The site on this FlgD/Vpr Ig-like domain-containing protein poses a mixed chemical problem. Its strands display aromatic and aliphatic side chains beside lysines and arginines, and its loops add exposed backbone. A nanobody has to cover the greasy patches while leaving the charged and polar groups with partners or access to water.

Target sequence: MSGRGLRYYLGYPEPNPSRGKVMVEYSVPEDVKVRLGVYDVAGRRVRDLVSGRVKAGIHRLEWDRRDVRGRLLPSGVYFLRLEAGEFRKTRKLLLLGR

Starting nanobody: QVQLQESGGGLVQAGGSLRLSCAASGNIPDDNLLGWYRQAPGKERELVASILNPRLTYYADSVKGRFTISRDNAKNTVYLQMNSLKPEDTAVYYCAASDLNDEDFRGPGEDLYDYWGQGTQVTVSS

The two are predicted to dock like this:
């Protein structure tokens, strides 16, 4: 019994709105392949935060608001999406001017 | 149930301007994301512009500086001002709306939008 009461879960990014870095929390109840990405309103993946197998448990990470090329993302509406096994969840993320 | 209806399309010469309007049949909350998509013949539908509020807008690179999206919440209407039109802007333009407070998002991109208009043709001749 992996996770011992854990569920598939994607938390709300914090802070939201954000003027800078964003903390992200998710959990999985079992060892599983995960993709956690940031997407713009056009559906383009602008950053891949996690991709690969992860252990059961709670995972926390900090995102620096940078895209794959290391550039700060402009102000706008974005989405944080977790795909873990068959679990899918998307949270909105508002990025404001620094 | 919200219904969206576009208007303002038509034929215009290159370099000209058009203003598209999209009227909603019900009140659109301030926290709905509103957008304009377009689909040219033989191409996939693409996001042209979107607006949550005047400080949180998006424009496709191909239209930046030429197109301006705005919304009038009192009239439940979103607008797309299209200036300096080019033949490559020829497409059917669709208005779309999404409730960003919905916790059950299907995904980013087109799947984000719950309501779509039927489209209005814009044709730019050289």

Numbering runs sequentially along each chain, rather than by an antibody scheme. At the start, the binder's framework and CDR2 lie against target V41, V77 and L94, while CDR3 covers target F79, T90 and K92. All structures and outcomes here are computed, and none has been measured. Each mutant is compared with the reference, the best design so far.

## Mutant 1: F105Y

F105Y, in CDR3, is expected to reduce affinity sharply. The phenylalanine rests against target T90 and K92, but with tyrosine the model finds no reliable arrangement for the complex. The contacts do not explain why one added hydroxyl costs so much, and the starting design remains the reference.

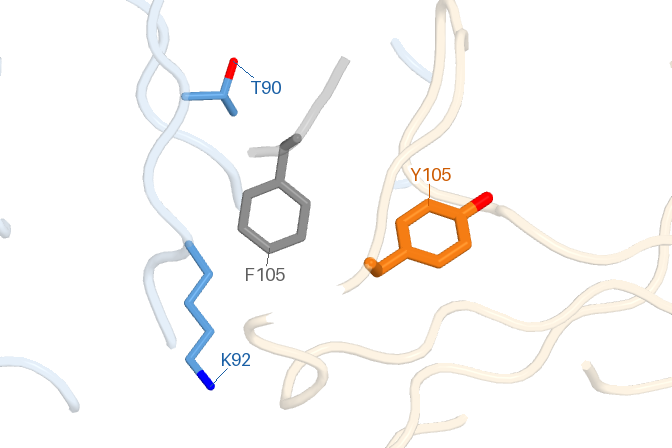
F105Y laid onto the earlier design's pose near target T90 and K92, with the old side chain gray, the new one orange and target residues blue. These views use one predicted model apiece and draw its polar contacts as dashes; the text counts only contacts that most of the models share.

## Mutant 2: L100S

The predicted effect of L100S, also in CDR3, is positive. Leucine touches target F79 and K92, whereas serine makes no lasting contact. Elsewhere, binder P108 gains packing on target R81, and binder L56 loses target S75. A smaller, polar residue may let the loop settle more comfortably, outweighing the lost hydrophobic contact. This mutant becomes the reference.

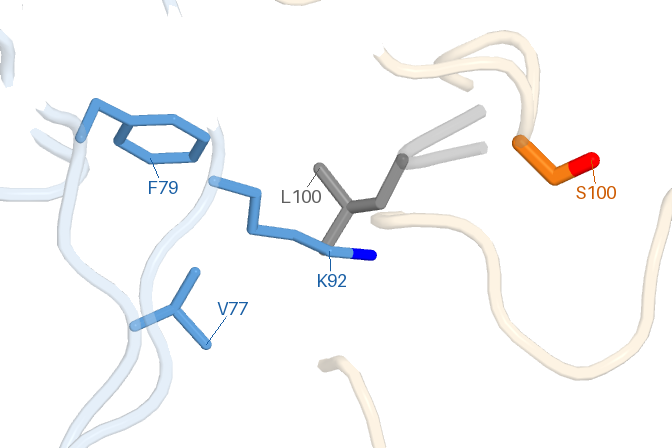
L100S with target V77, F79 and K92.

## Mutant 3: G109L

G109L is expected to be a much weaker binder. This CDR3 glycine only grazes target V41, A42 and G43, while leucine presses against Y39 and G43. Binder N101 gains contact with target K92, but F105 loses it. Binder P108 also leaves target Y39, and R106 loses its backbone hydrogen bond to target R81. The new side chain seems to displace its neighbours, and it is dropped.

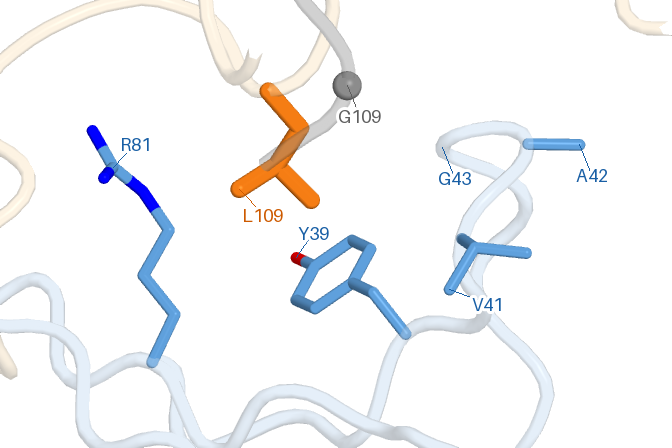
G109L with target Y39, V41, A42, G43 and R81.

## Mutant 4: L52H

L52H leaves predicted affinity about where it was. In CDR2, histidine keeps the leucine's packing on target V77 and L94, and adds packing and a hydrogen bond with K92. The cost of taking a polar ring out of water may offset that bond. The reference keeps leucine.

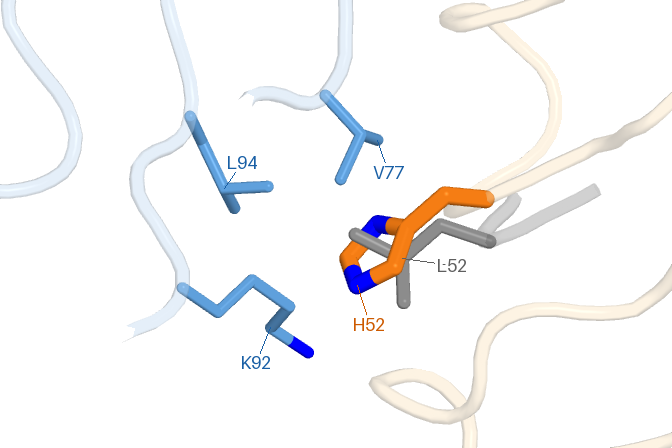
L52H with target V77, K92 and L94.

## Mutant 5: S50L

With S50L, the nanobody is far less likely to bind, by the model. The small CDR2 serine just brushes target V41, and the mutant cannot be placed with confidence. Leucine would suit a valine chemically, so lack of room is a plausible cause. Serine stays.

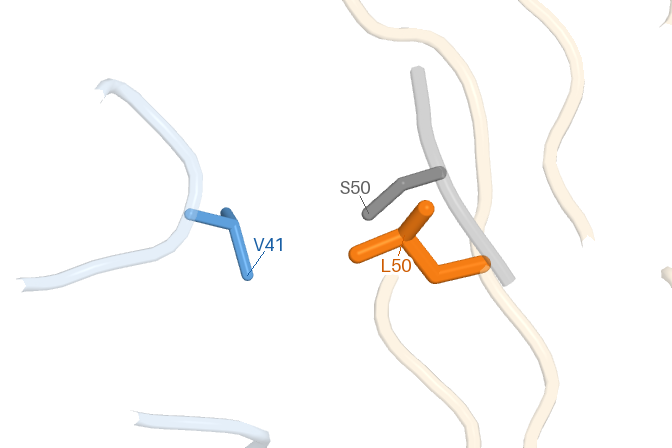
S50L with target V41.

## Mutant 6: Y58L

Y58L has a strongly negative predicted effect. This CDR2 tyrosine does two jobs, lying against target V41 and hydrogen bonding to R44. Leucine offers neither a flat ring nor a polar group, which may be why no dependable complex emerges. The mutation is discarded.

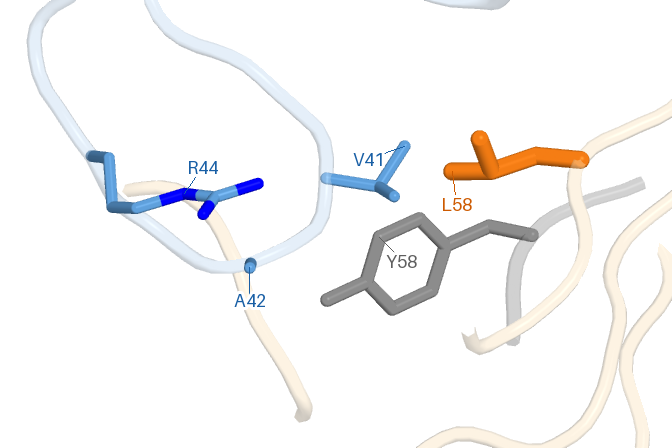
Y58L with target V41, A42 and R44.

## Mutant 7: L33V

The L33V mutant is expected to bind about as well as the reference. The CDR1 leucine lightly touches target V41 and F79, and valine is similarly marginal against V41, V77 and K92. Binder E103 gains a hydrogen bond to target Y12, while binder L56 slips off target V77. These shifts appear to balance, and leucine is retained.

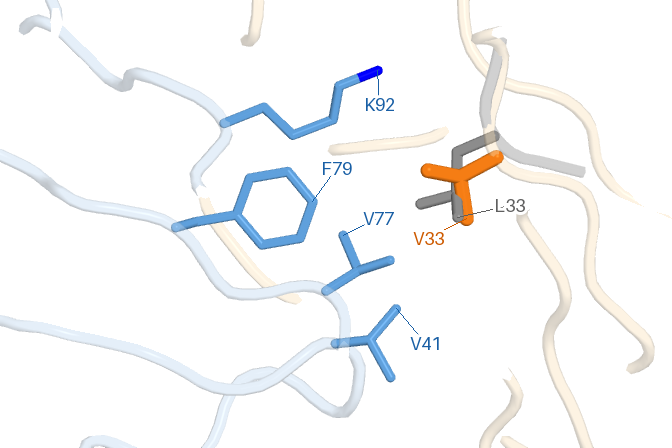
L33V with target V41, V77, F79 and K92.

## Mutant 8: Y113D

A large loss of affinity is predicted for Y113D. This CDR3 tyrosine has no consistent contact with the target, yet aspartate leaves the binding geometry uncertain. Target contacts cannot account for this. Perhaps the ring supports the loop's own fold in a way that a short, charged side chain cannot. The reference is unchanged.

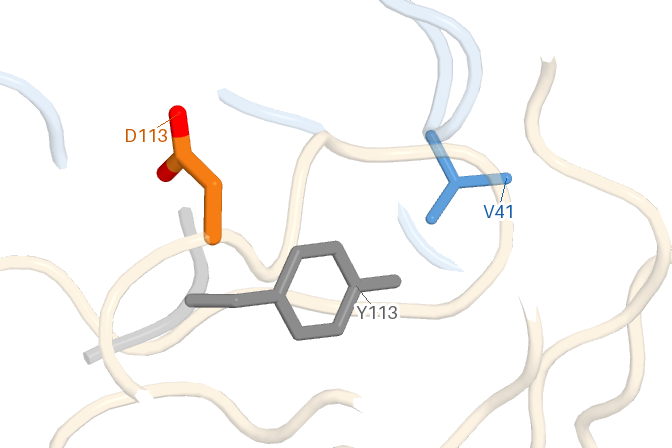
Y113D laid onto the earlier design's pose, with target V41.

## Mutant 9: D102F

D102F is expected to make a far weaker binder. The CDR3 aspartate sits against target K92, and with phenylalanine the model settles on no trustworthy pose. Removing a negative charge beside a lysine could be responsible, as could fitting a bulky ring into the loop. Aspartate is kept.

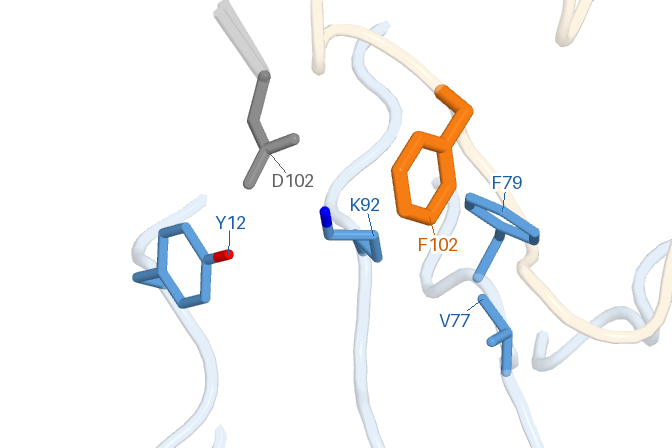
D102F laid onto the earlier design's pose, with target Y12, V77, F79 and K92.

## Mutant 10: F105Y

F105Y, now made in the L100S background, is expected to enhance affinity. Tyrosine preserves the phenylalanine's packing on target F79, T90 and K92, and a backbone-to-backbone hydrogen bond forms with T90. Binder L33 also comes to rest on target F79. The new bond does not use the hydroxyl, suggesting that the loop seats differently.

Only position 100 separates this mutant from the first, so the predicted value of tyrosine depends on its context. L100S/F105Y becomes the reference.

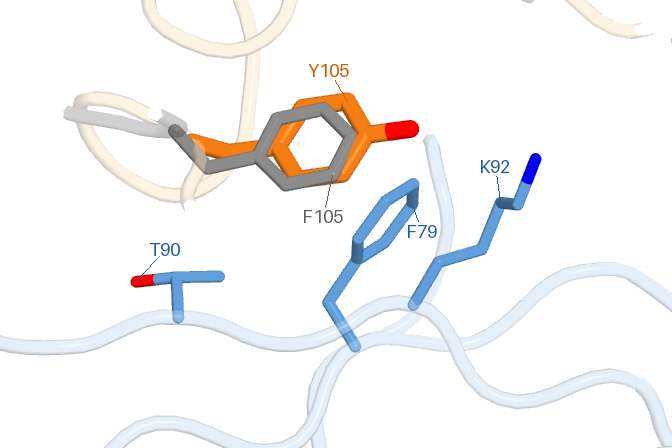
F105Y with target F79, T90 and K92.

## Mutant 11: Y105Q

By the model, Y105Q makes the nanobody less likely to bind. The tyrosine's packing on target F79, T90 and K92 disappears, along with the T90 bond, and glutamine instead makes a backbone hydrogen bond to target R81. A flexible amide probably cannot cover this patch as a ring does. Tyrosine is carried forward.

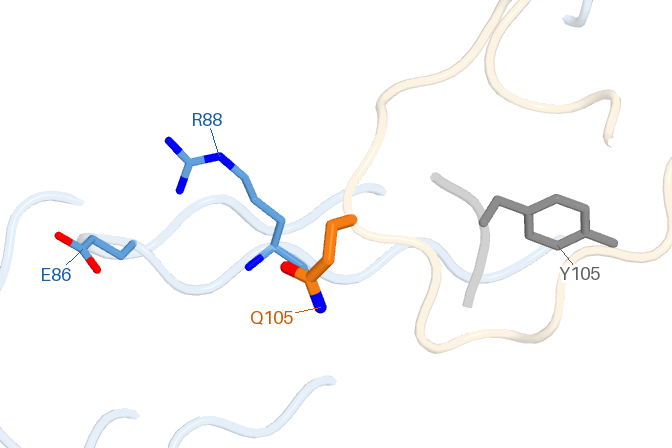
Y105Q with the old binder laid onto the new pose, and target E86 and R88.

## Mutant 12: E103F

For E103F, the predicted effect is heavily negative. In the reference, this CDR3 glutamate has a backbone hydrogen bond with target R91, while the mutant has no convincing docked position. Phenylalanine could in principle keep a backbone bond, so the loss may come from its bulk or from removing an acid near a basic strand. Glutamate remains.

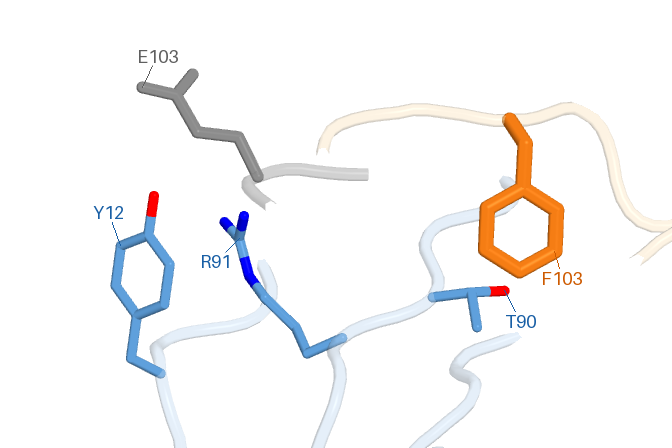
E103F laid onto the earlier design's pose, with target Y12, T90 and R91.

## Mutant 13: G107V

G107V is predicted to be roughly neutral. The CDR3 glycine skims target R81 and T90, and valine skims only R81. Binder R106 gains a backbone hydrogen bond to target T90, and P108 gains packing on target F79. In exchange, binder D31 loses its backbone bond to target K92, and L33 leaves F79. The loop seems to accommodate valine without profiting, so it is not adopted.

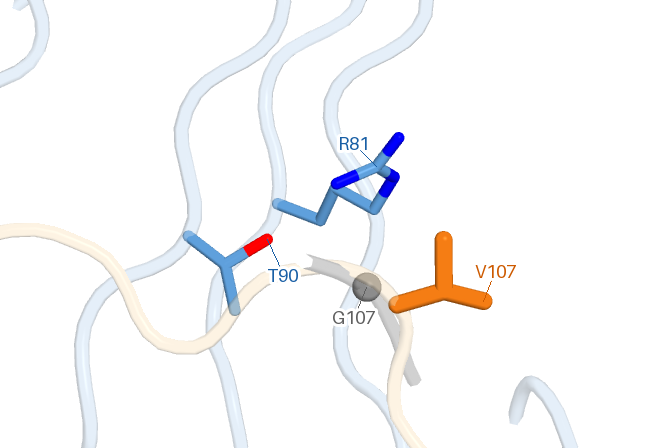
G107V with target R81 and T90.

## Mutant 14: D31Y

No real change in affinity is expected from D31Y. Both residues at this CDR1 position make a backbone hydrogen bond with target K92, which may explain why such different side chains fare alike. Binder L33 loses its packing on target F79 at no evident cost. The reference keeps aspartate.

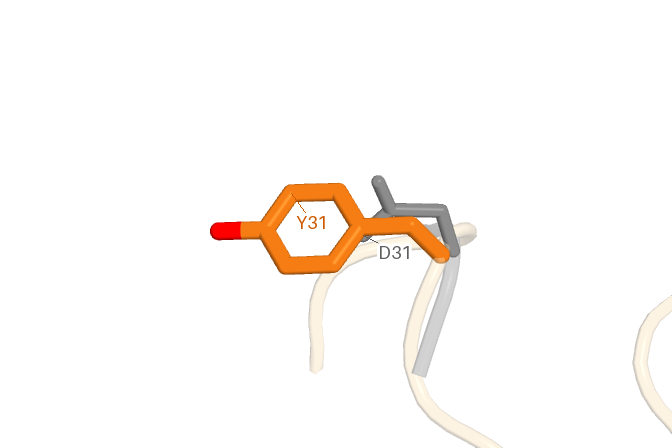
D31Y, with no target residue close enough to be drawn.

## Mutant 15: L112A

L112A is expected to be a stronger binder. The CDR3 leucine contacts target V41 and F79, and alanine keeps only F79. Binder P108 moves from target R81 onto F79, and Y105 gains a hydrogen bond to target K92. Trimming the side chain plausibly lets the loop fit more closely around F79. L100S/F105Y/L112A becomes the reference.

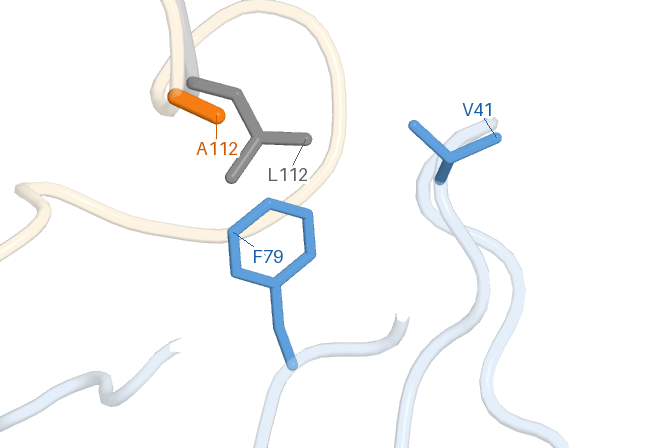
L112A with target V41 and F79.

## Mutant 16: G109V

The model rates G109V much less likely to bind. Glycine lies just within reach of the target loop from D40 to G43, and valine yields no credible pose. Together with G109L, this suggests that the position has little space for a side chain, or needs a backbone shape that favors glycine. The mutation is dropped.

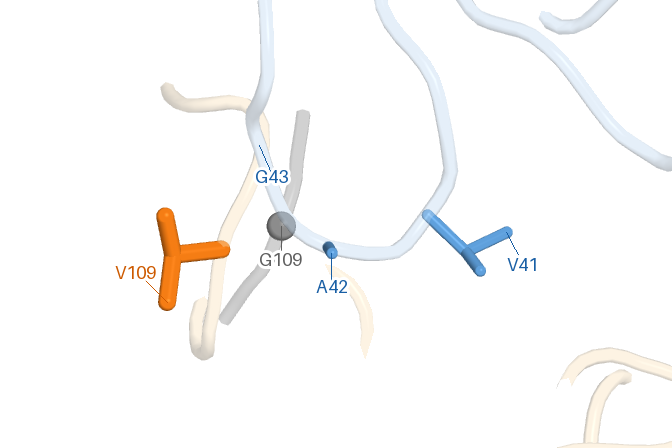
G109V with target V41, A42 and G43.

## What the target wants

The best design is L100S/F105Y/L112A. It is expected to be a much stronger binder than the start, and its interface is modelled with confidence.

Final nanobody: QVQLQESGGGLVQAGGSLRLSCAASGNIPDDNLLGWYRQAPGKERELVASILNPRLTYYADSVKGRFTISRDNAKNTVYLQMNSLKPEDTAVYYCAASDSNDEDYRGPGEDAYDYWGQGTQVTVSS

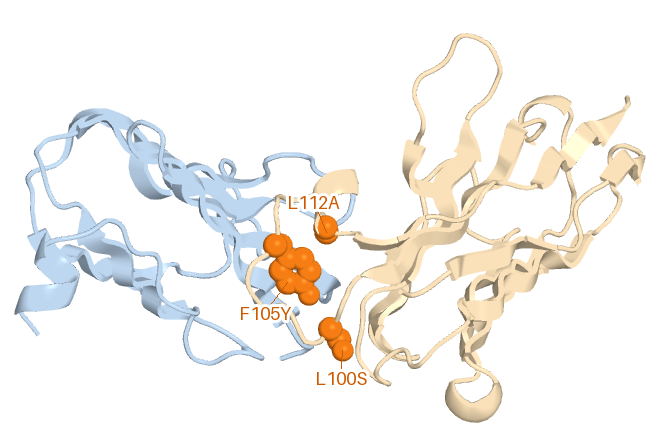
The whole final complex, with the target pale blue, the binder pale orange and side chains that differ from the start as orange spheres.

The predictions favor a hydrophobic cover over the site's greasy patches. Binder L33, L47 and Y58 gather around target V41, with Y58 also bonding to target R44, a dual role that leucine does not fill. Binder L52 and L56 lie on target L94, and histidine is tolerated at 52.

In CDR3, they favor an aromatic ring at 105 over target F79, T90 and K92, preferably tyrosine once position 100 is serine. Small residues at 100 and 112 do better than leucine, while P108 covers target Y39 and F79. Polar contacts complete the interface: binder E103 bonds to target Y12, D104 forms a salt bridge with target K89, and R106 makes a backbone bond to target R81. Binder R55 remains near the like charge of target R19, a possible liability that is untested.

The predictions argue against adding bulk at binder S50 or G109, replacing the acids at 102 and 103 with phenylalanine, or trading Y113 for aspartate. Overall, they favor a CDR3 that has room to fit the surface and keeps its acidic residues near the target's basic strand.